Editing a minibinder against a Gemmataceae DUF6438 protein

The starting design is a 70-residue minibinder that lays its first and third helices against the target, a DUF6438 domain-containing protein from Gemmataceae. Every structure and binding outcome here comes from a model's prediction, with nothing measured in an assay.

Target sequence: VRQPEACEGRMPDLWEELYRGAPFPQGHEHPAWRTMDEYQDISHGITQVGIARSACFGECPVYDAVIHASGVVQYSGRMYVPRVGDHRGRVALYGFQRLAQFICGTRFWDLAPHYDFRDAVVSDAPRSCVLVATADRRKLVSNYADAGPPELWAIAELIDLLLQGVEWEQKQAEPGAAPDTAR

Starting binder: MSRSFSFRFFFFLYFKLKKKNPKIAEELGELLKDFFKDGKYDEDSDEDFKKFVRKNRKELRKILKKFLFS

Predicted starting complex, target first:
Amino acid sequence: VRQPEACEGRMPDLWEELYRGAPFPQGHEHPAWRTMDEYQDISHGITQVGIARSACFGECPVYDAVIHASGVVQYSGRMYVPRVGDHRGRVALYGFQRLAQFICGTRFWDLAPHYDFRDAVVSDAPRSCVLVATADRRKLVSNYADAGPPELWAIAELIDLLLQGVEWEQKQAEPGAAPDTAR
Amino acid sequence: MSRSFSFRFFFFLYFKLKKKNPKIAEELGELLKDFFKDGKYDEDSDEDFKKFVRKNRKELRKILKKFLFS
């Protein structure tokens, strides 16, 4: 039985790849920040916000990221991004709080699972996918060529703006990785 | 006031900003005046708000950035 959020036949493989392997909120815990009673209040109940952006004709950035209410960021950059590969970093909690406040002022939870142009297929345009999660639920919204409503565009832009302020952990060479490319 | 979903969104954003960040709210308000001028856009049309956003991404992004880090 298909879930309403996942039952659309137009969900891209990027959705499945991005979120199938990622731990949903219960898989990301850190003892220190879990003891901060205020973090749930400052996030308005939102525990994760994520974005994925796909290729287009041209130099569209291709990446995905999840920002946790703890401030931890998990990021994977593929093409046309200043940071390629898998990275972890941190954002200021205030920035996450502002993003969560914005989302709560939208109708995100009422959005359709995906948006596309209704008249004609726009070929080779980018797709973005936005994830918002709380302790009890999550929602993924796909937006092809920014066909969706303005608040969806705005949420995606705010996520990108917050990602610009990430303090990235210094990456170390991983054992067993392809050493020639990891350097 | 409440016409389209997009209109409601920008209206609420404007008034939330006005209470705490009046300079940012003024910037958004000036941009929205262009939406209402000359009858170019229909405030009851989400499609027209989408067109407005596409034409004004740069300015709107600046406002969003100020919101996020203010």

Binder helix 1 rests on the target's Phe102, Thr106, Arg107, Pro150 and Glu151. Helix 3 runs from the target loop around Asp146, past Trp153, to a leucine-rich patch beside Arg98. Each variant is built on the best design so far, called the working design, and compared with it. Edited residues are always the binder's.

1. Phe9→Tyr + Val53→Lys. Phe9 sits against the target's Phe102, Thr106 and Glu151, and Val53 against its Pro150 and Trp153. The modelled interaction gets much weaker. Tyr9 leaves Phe102 and Thr106 for Pro150, while Lys53 gives up Pro150 and forms a salt bridge with Asp146. Adding polar groups to these nonpolar contacts probably costs more than the bridge returns.

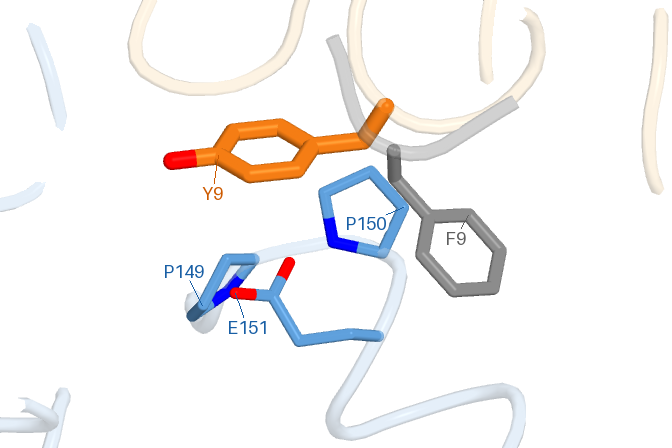
Phe9→Tyr near target Pro149, Pro150 and Glu151, with the old side chain gray, the new one orange and the target's residues blue. Only one of the repeated predictions is pictured each time, with dashes for its possible hydrogen bonds; a bond that most other predictions lack is treated as absent in the text.

2. Ser6→Lys + Phe67→Leu. Ser6 touches target Pro150. Phe67 lies against target Arg98 and Phe102, and its backbone hydrogen-bonds to Arg98. By the model, this variant is far less likely to bind. It has no reliable placement, so the cause is a guess: lysine may crowd the proline, or leucine may not fill the ring's space.

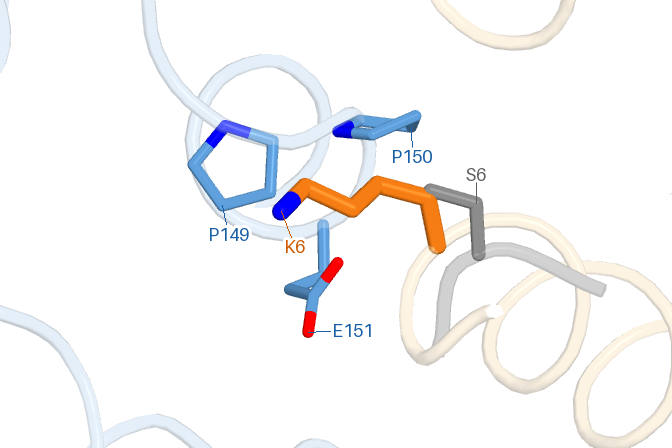
Ser6→Lys beside target Pro149, Pro150 and Glu151.

3. Arg57→Trp + Phe67→Arg. Arg57 pairs with target Asp146 and leans on Trp153, while Phe67 covers Arg98 and Phe102. The result is far inferior by the score, and the model cannot settle on a complex. Losing a salt bridge and putting a positive charge next to Arg98 could each be responsible.

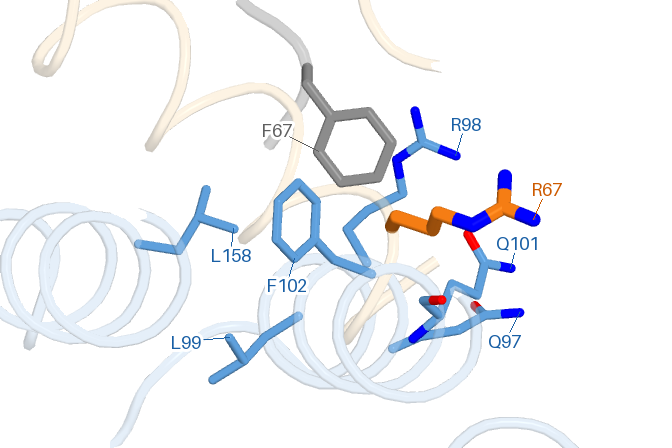
Phe67→Arg with target Arg98, Gln101, Phe102 and Leu158.

4. Leu68→Phe + Phe69→Ala. Leu68 nestles among the target's Arg98, Leu99, Leu158, Leu161 and Leu162, whereas Phe69 only grazes Tyr94 and Leu161. The modelled interaction weakens. Phe68 keeps most of those neighbors but loses Leu161, and Ala69 makes no lasting contact. A flat ring may fit this patch less well than leucine, though trimming residue 69 could also matter.

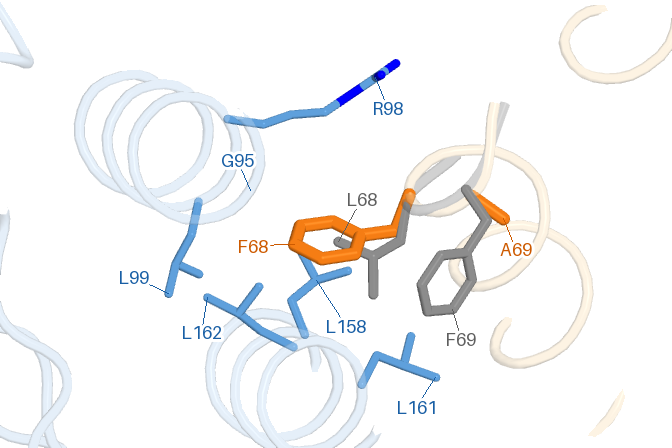
Leu68→Phe + Phe69→Ala among target Arg98, Leu99, Leu158, Leu161 and Leu162.

5. Phe9→Gln + Phe67→Asp. These two rings, one from each helix, both touch target Phe102. Binding becomes far less likely by the model, which offers no dependable arrangement. Aspartate could in principle pair with target Arg98, but that apparently cannot offset stripping the hydrophobic cover from Phe102.

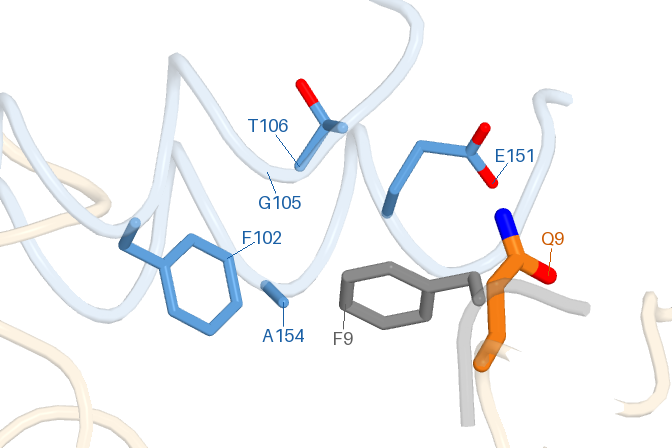
Phe9→Gln near target Phe102, Thr106 and Glu151.

6. Arg8→Phe + Lys65→Gly. Arg8 sits near the like charge of target Arg107, and Lys65 rests on target Leu161. The score is essentially unchanged, so the working design stays. Phe8 finds no stable partner and Gly65 just brushes Leu161. Either both positions matter little, or relief of repulsion cancels the lost packing.

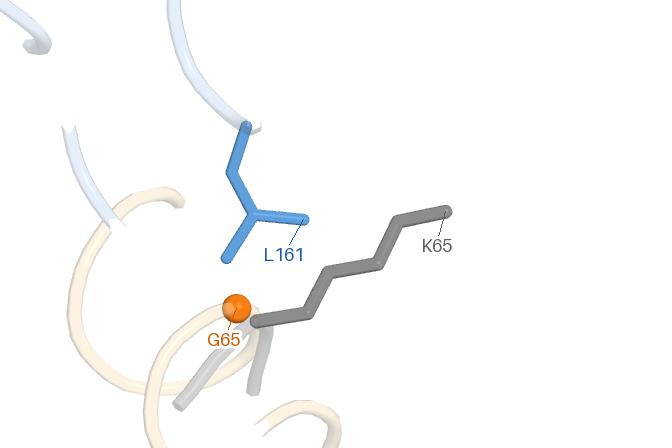
Lys65→Gly next to target Leu161.

7. Glu47→Leu + Phe69→Pro. Glu47 has no persistent target contact, and Phe69 skims target Tyr94 and Leu161. The modelled interaction is much weaker, with the binder's position uncertain. The old contacts do not explain this. Proline lacks the backbone NH that a helix needs, so it may distort the end of helix 3.

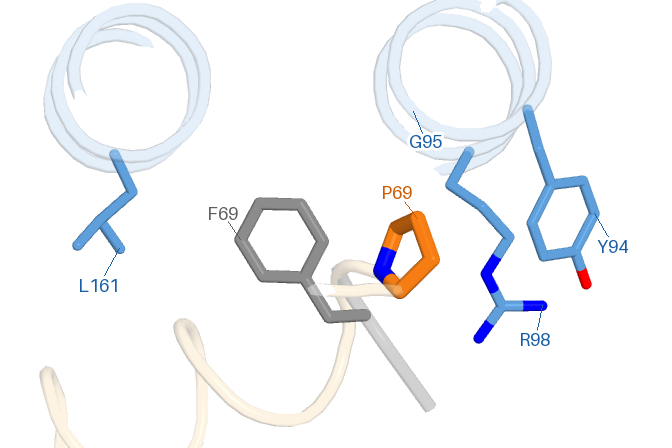
Phe69→Pro near target Tyr94, Gly95, Arg98 and Leu161.

8. Ser70→Thr. The terminal serine hydrogen-bonds to target Arg98 and, through its backbone, to Tyr94. The variant is about as likely to bind, by the model, and is not kept. Thr70 retains the Tyr94 bond but loses the one to Arg98, which suggests the latter contributes little.

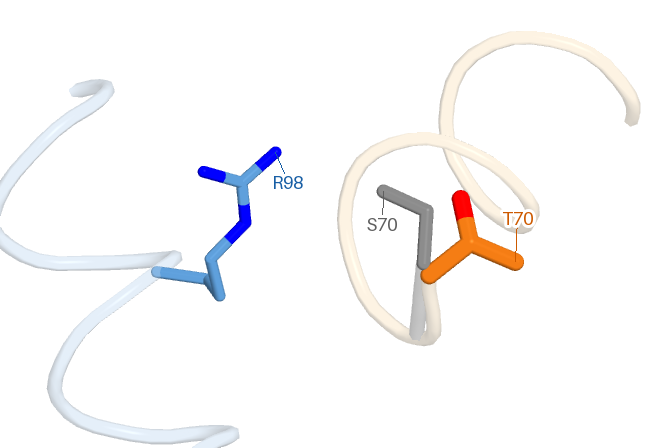
Ser70→Thr beside target Arg98.

9. Lys50→Trp. Lys50 touches target Ala147 and hydrogen-bonds to its backbone. This variant is superior by the score and becomes the working design. The binder shifts, Trp50 settles against target Pro149 and Pro150, and binder Phe10 gains contact with Glu151. Aromatic rings pack well on prolines, which likely outweighs the lost hydrogen bond.

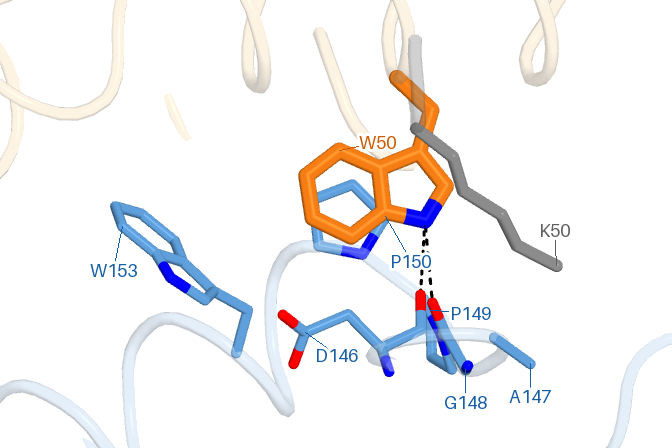
Lys50→Trp with the target loop from Asp146 to Pro150, and Trp153.

10. Val53→Glu + Phe67→His. Val53 contacts target Pro150 and Trp153, and Phe67 contacts Arg98 and Phe102. The modelled interaction weakens sharply, and no trustworthy pose emerges. Glutamate puts a charge on a nonpolar surface, and histidine is a smaller, more polar ring, so both are plausible causes.

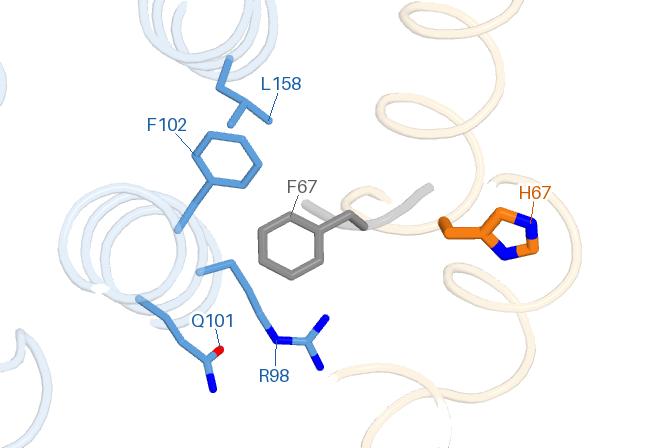
Phe67→His near target Arg98, Gln101, Phe102 and Leu158.

11. Leu60→Glu + Arg61→Lys. Leu60 lies on target Trp153, while Arg61 bridges to Glu157 and touches Leu161. By the score, the pair is far inferior. The model cannot place it reliably. Lysine preserves the positive charge, so I suspect mainly the carboxylate against Trp153, but the edits are not separated.

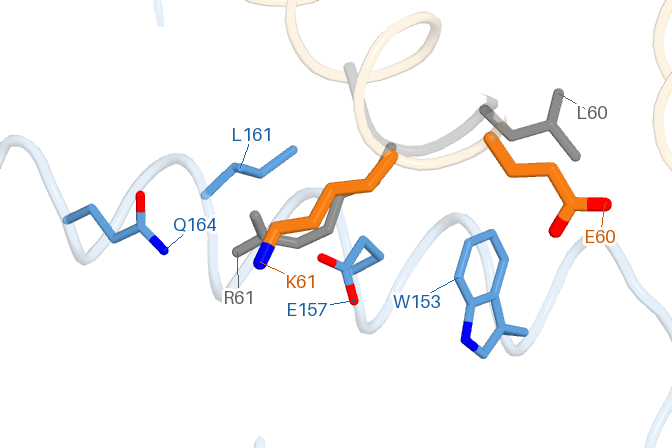
Leu60→Glu + Arg61→Lys facing target Trp153, Glu157, Leu161 and Gln164.

12. Leu17→Arg + Lys18→His. Neither helix 1 residue contacts the target consistently. The model makes this variant less likely to bind. Arg17 ends up near target Arg98, His18 still has no partner, and the binder moves, losing the bond between its Ser70 and target Tyr94. Repulsion between the arginines is a reasonable explanation.

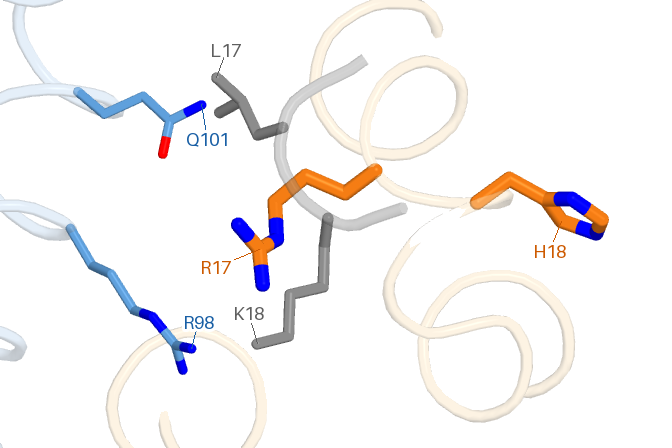
Leu17→Arg + Lys18→His with target Arg98 and Gln101.

13. Phe9→His + Arg61→Trp. Phe9 now touches target Phe102, Gly105, Thr106 and Glu151, and Arg61 still meets Glu157 and Leu161. The modelled interaction is far weaker, without a well-defined pose. A more polar ring at 9 and the removal of the salt bridge at 61 may both contribute.

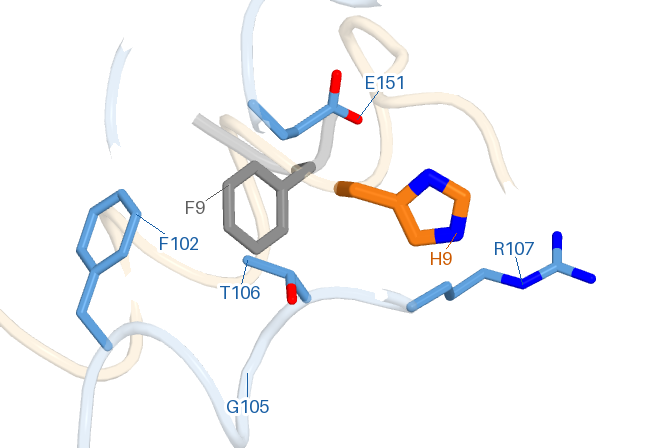
Phe9→His among target Phe102, Gly105, Thr106, Arg107 and Glu151.

14. Val53→Ile. The valine sits against target Pro150 and Trp153. The score hardly moves, and valine stays. In a shifted pose, Ile53 holds Pro150 but loses Trp153. The site seems to tolerate a slightly larger hydrophobic group without rewarding it.

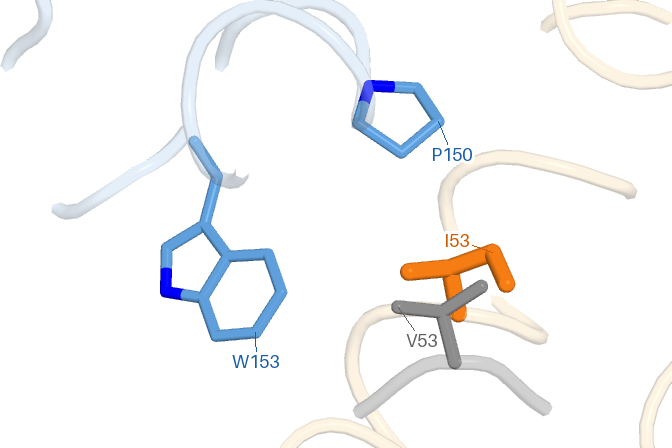
Val53→Ile beside target Pro150 and Trp153.

15. Arg54→Met + Glu59→Lys. In the working design, Arg54 hydrogen-bonds to the backbone of target Asp146, and Glu59 has no regular target contact. The modelled interaction gets stronger, and both edits carry forward. Met54 lies on target Trp153, while Lys59 remains without a partner. As the binder shifts, its Trp50 reaches target Arg118 and its Glu47 forms a salt bridge with that arginine, despite nearing Asp119. Methionine on the tryptophan ring is a plausible source of the gain, but neither edit is tested alone.

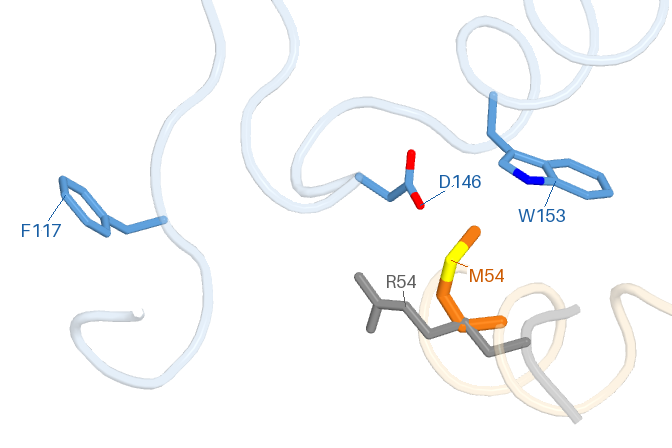
Arg54→Met near target Phe117, Asp146 and Trp153.

16. Phe9→Met. Phe9 lies against target Phe102, Gly105, Thr106 and Glu151. By the model, binding is about equally likely, so phenylalanine remains. The pose adjusts and Met9 keeps all of these contacts except Gly105. This suggests that position 9 needs hydrophobic bulk more than aromaticity.

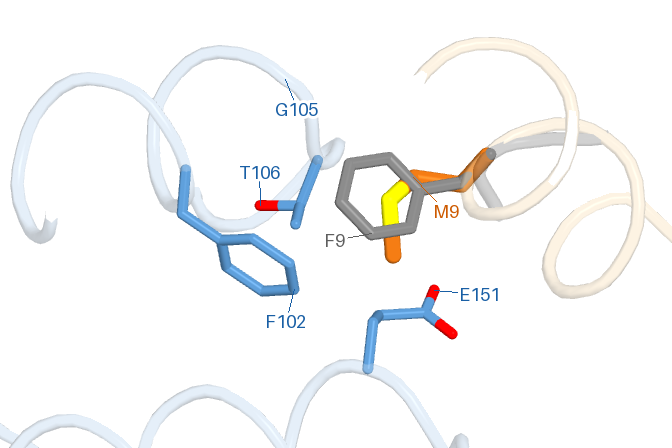
Phe9→Met with target Phe102, Gly105, Thr106 and Glu151.

The best design overall is variant 15, carrying Lys50→Trp + Arg54→Met + Glu59→Lys. It is far superior to the start by the score, and the model is confident in its interface.

Final binder: MSRSFSFRFFFFLYFKLKKKNPKIAEELGELLKDFFKDGKYDEDSDEDFWKFVMKNRKKLRKILKKFLFS

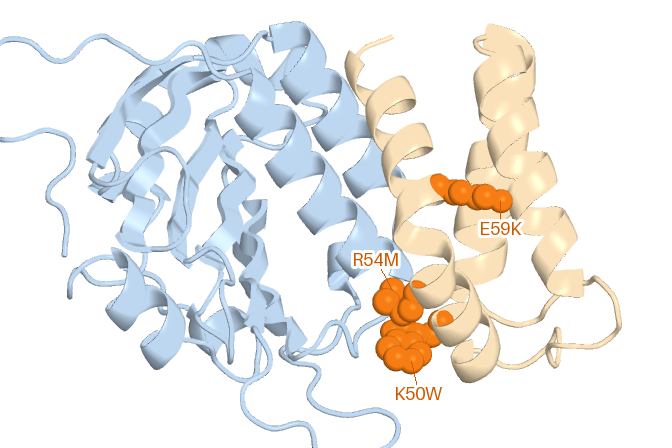
The final complex, with the target pale blue, the binder pale orange and the side chains that differ from the start as orange spheres.

For this target, the predictions favor hydrophobic cover in three areas. The target's Phe102 takes binder Phe9, Leu13, Leu64 and Phe67, with methionine acceptable at 9. Its Pro150 and Trp153 take a large aromatic at 50, valine or isoleucine at 53, and nonpolar chains such as Met54 and Leu60. Its leucine patch takes Leu64 and Leu68. Around these, the favored design keeps salt bridges from binder Arg57, Arg61 and Glu47 to target Asp146, Glu157 and Arg118, respectively. Binder positions 8, 65 and 70 look more forgiving.

The predictions argue against polar side chains at 9, charges at 53 or 60, replacing Phe67, proline at 69 and extra positive charge near target Arg98. They also lean against swapping Leu68 or the bridging arginines for aromatics. All of those warnings come from paired edits, so they are less certain than the predicted benefit of Trp50, which is tested alone.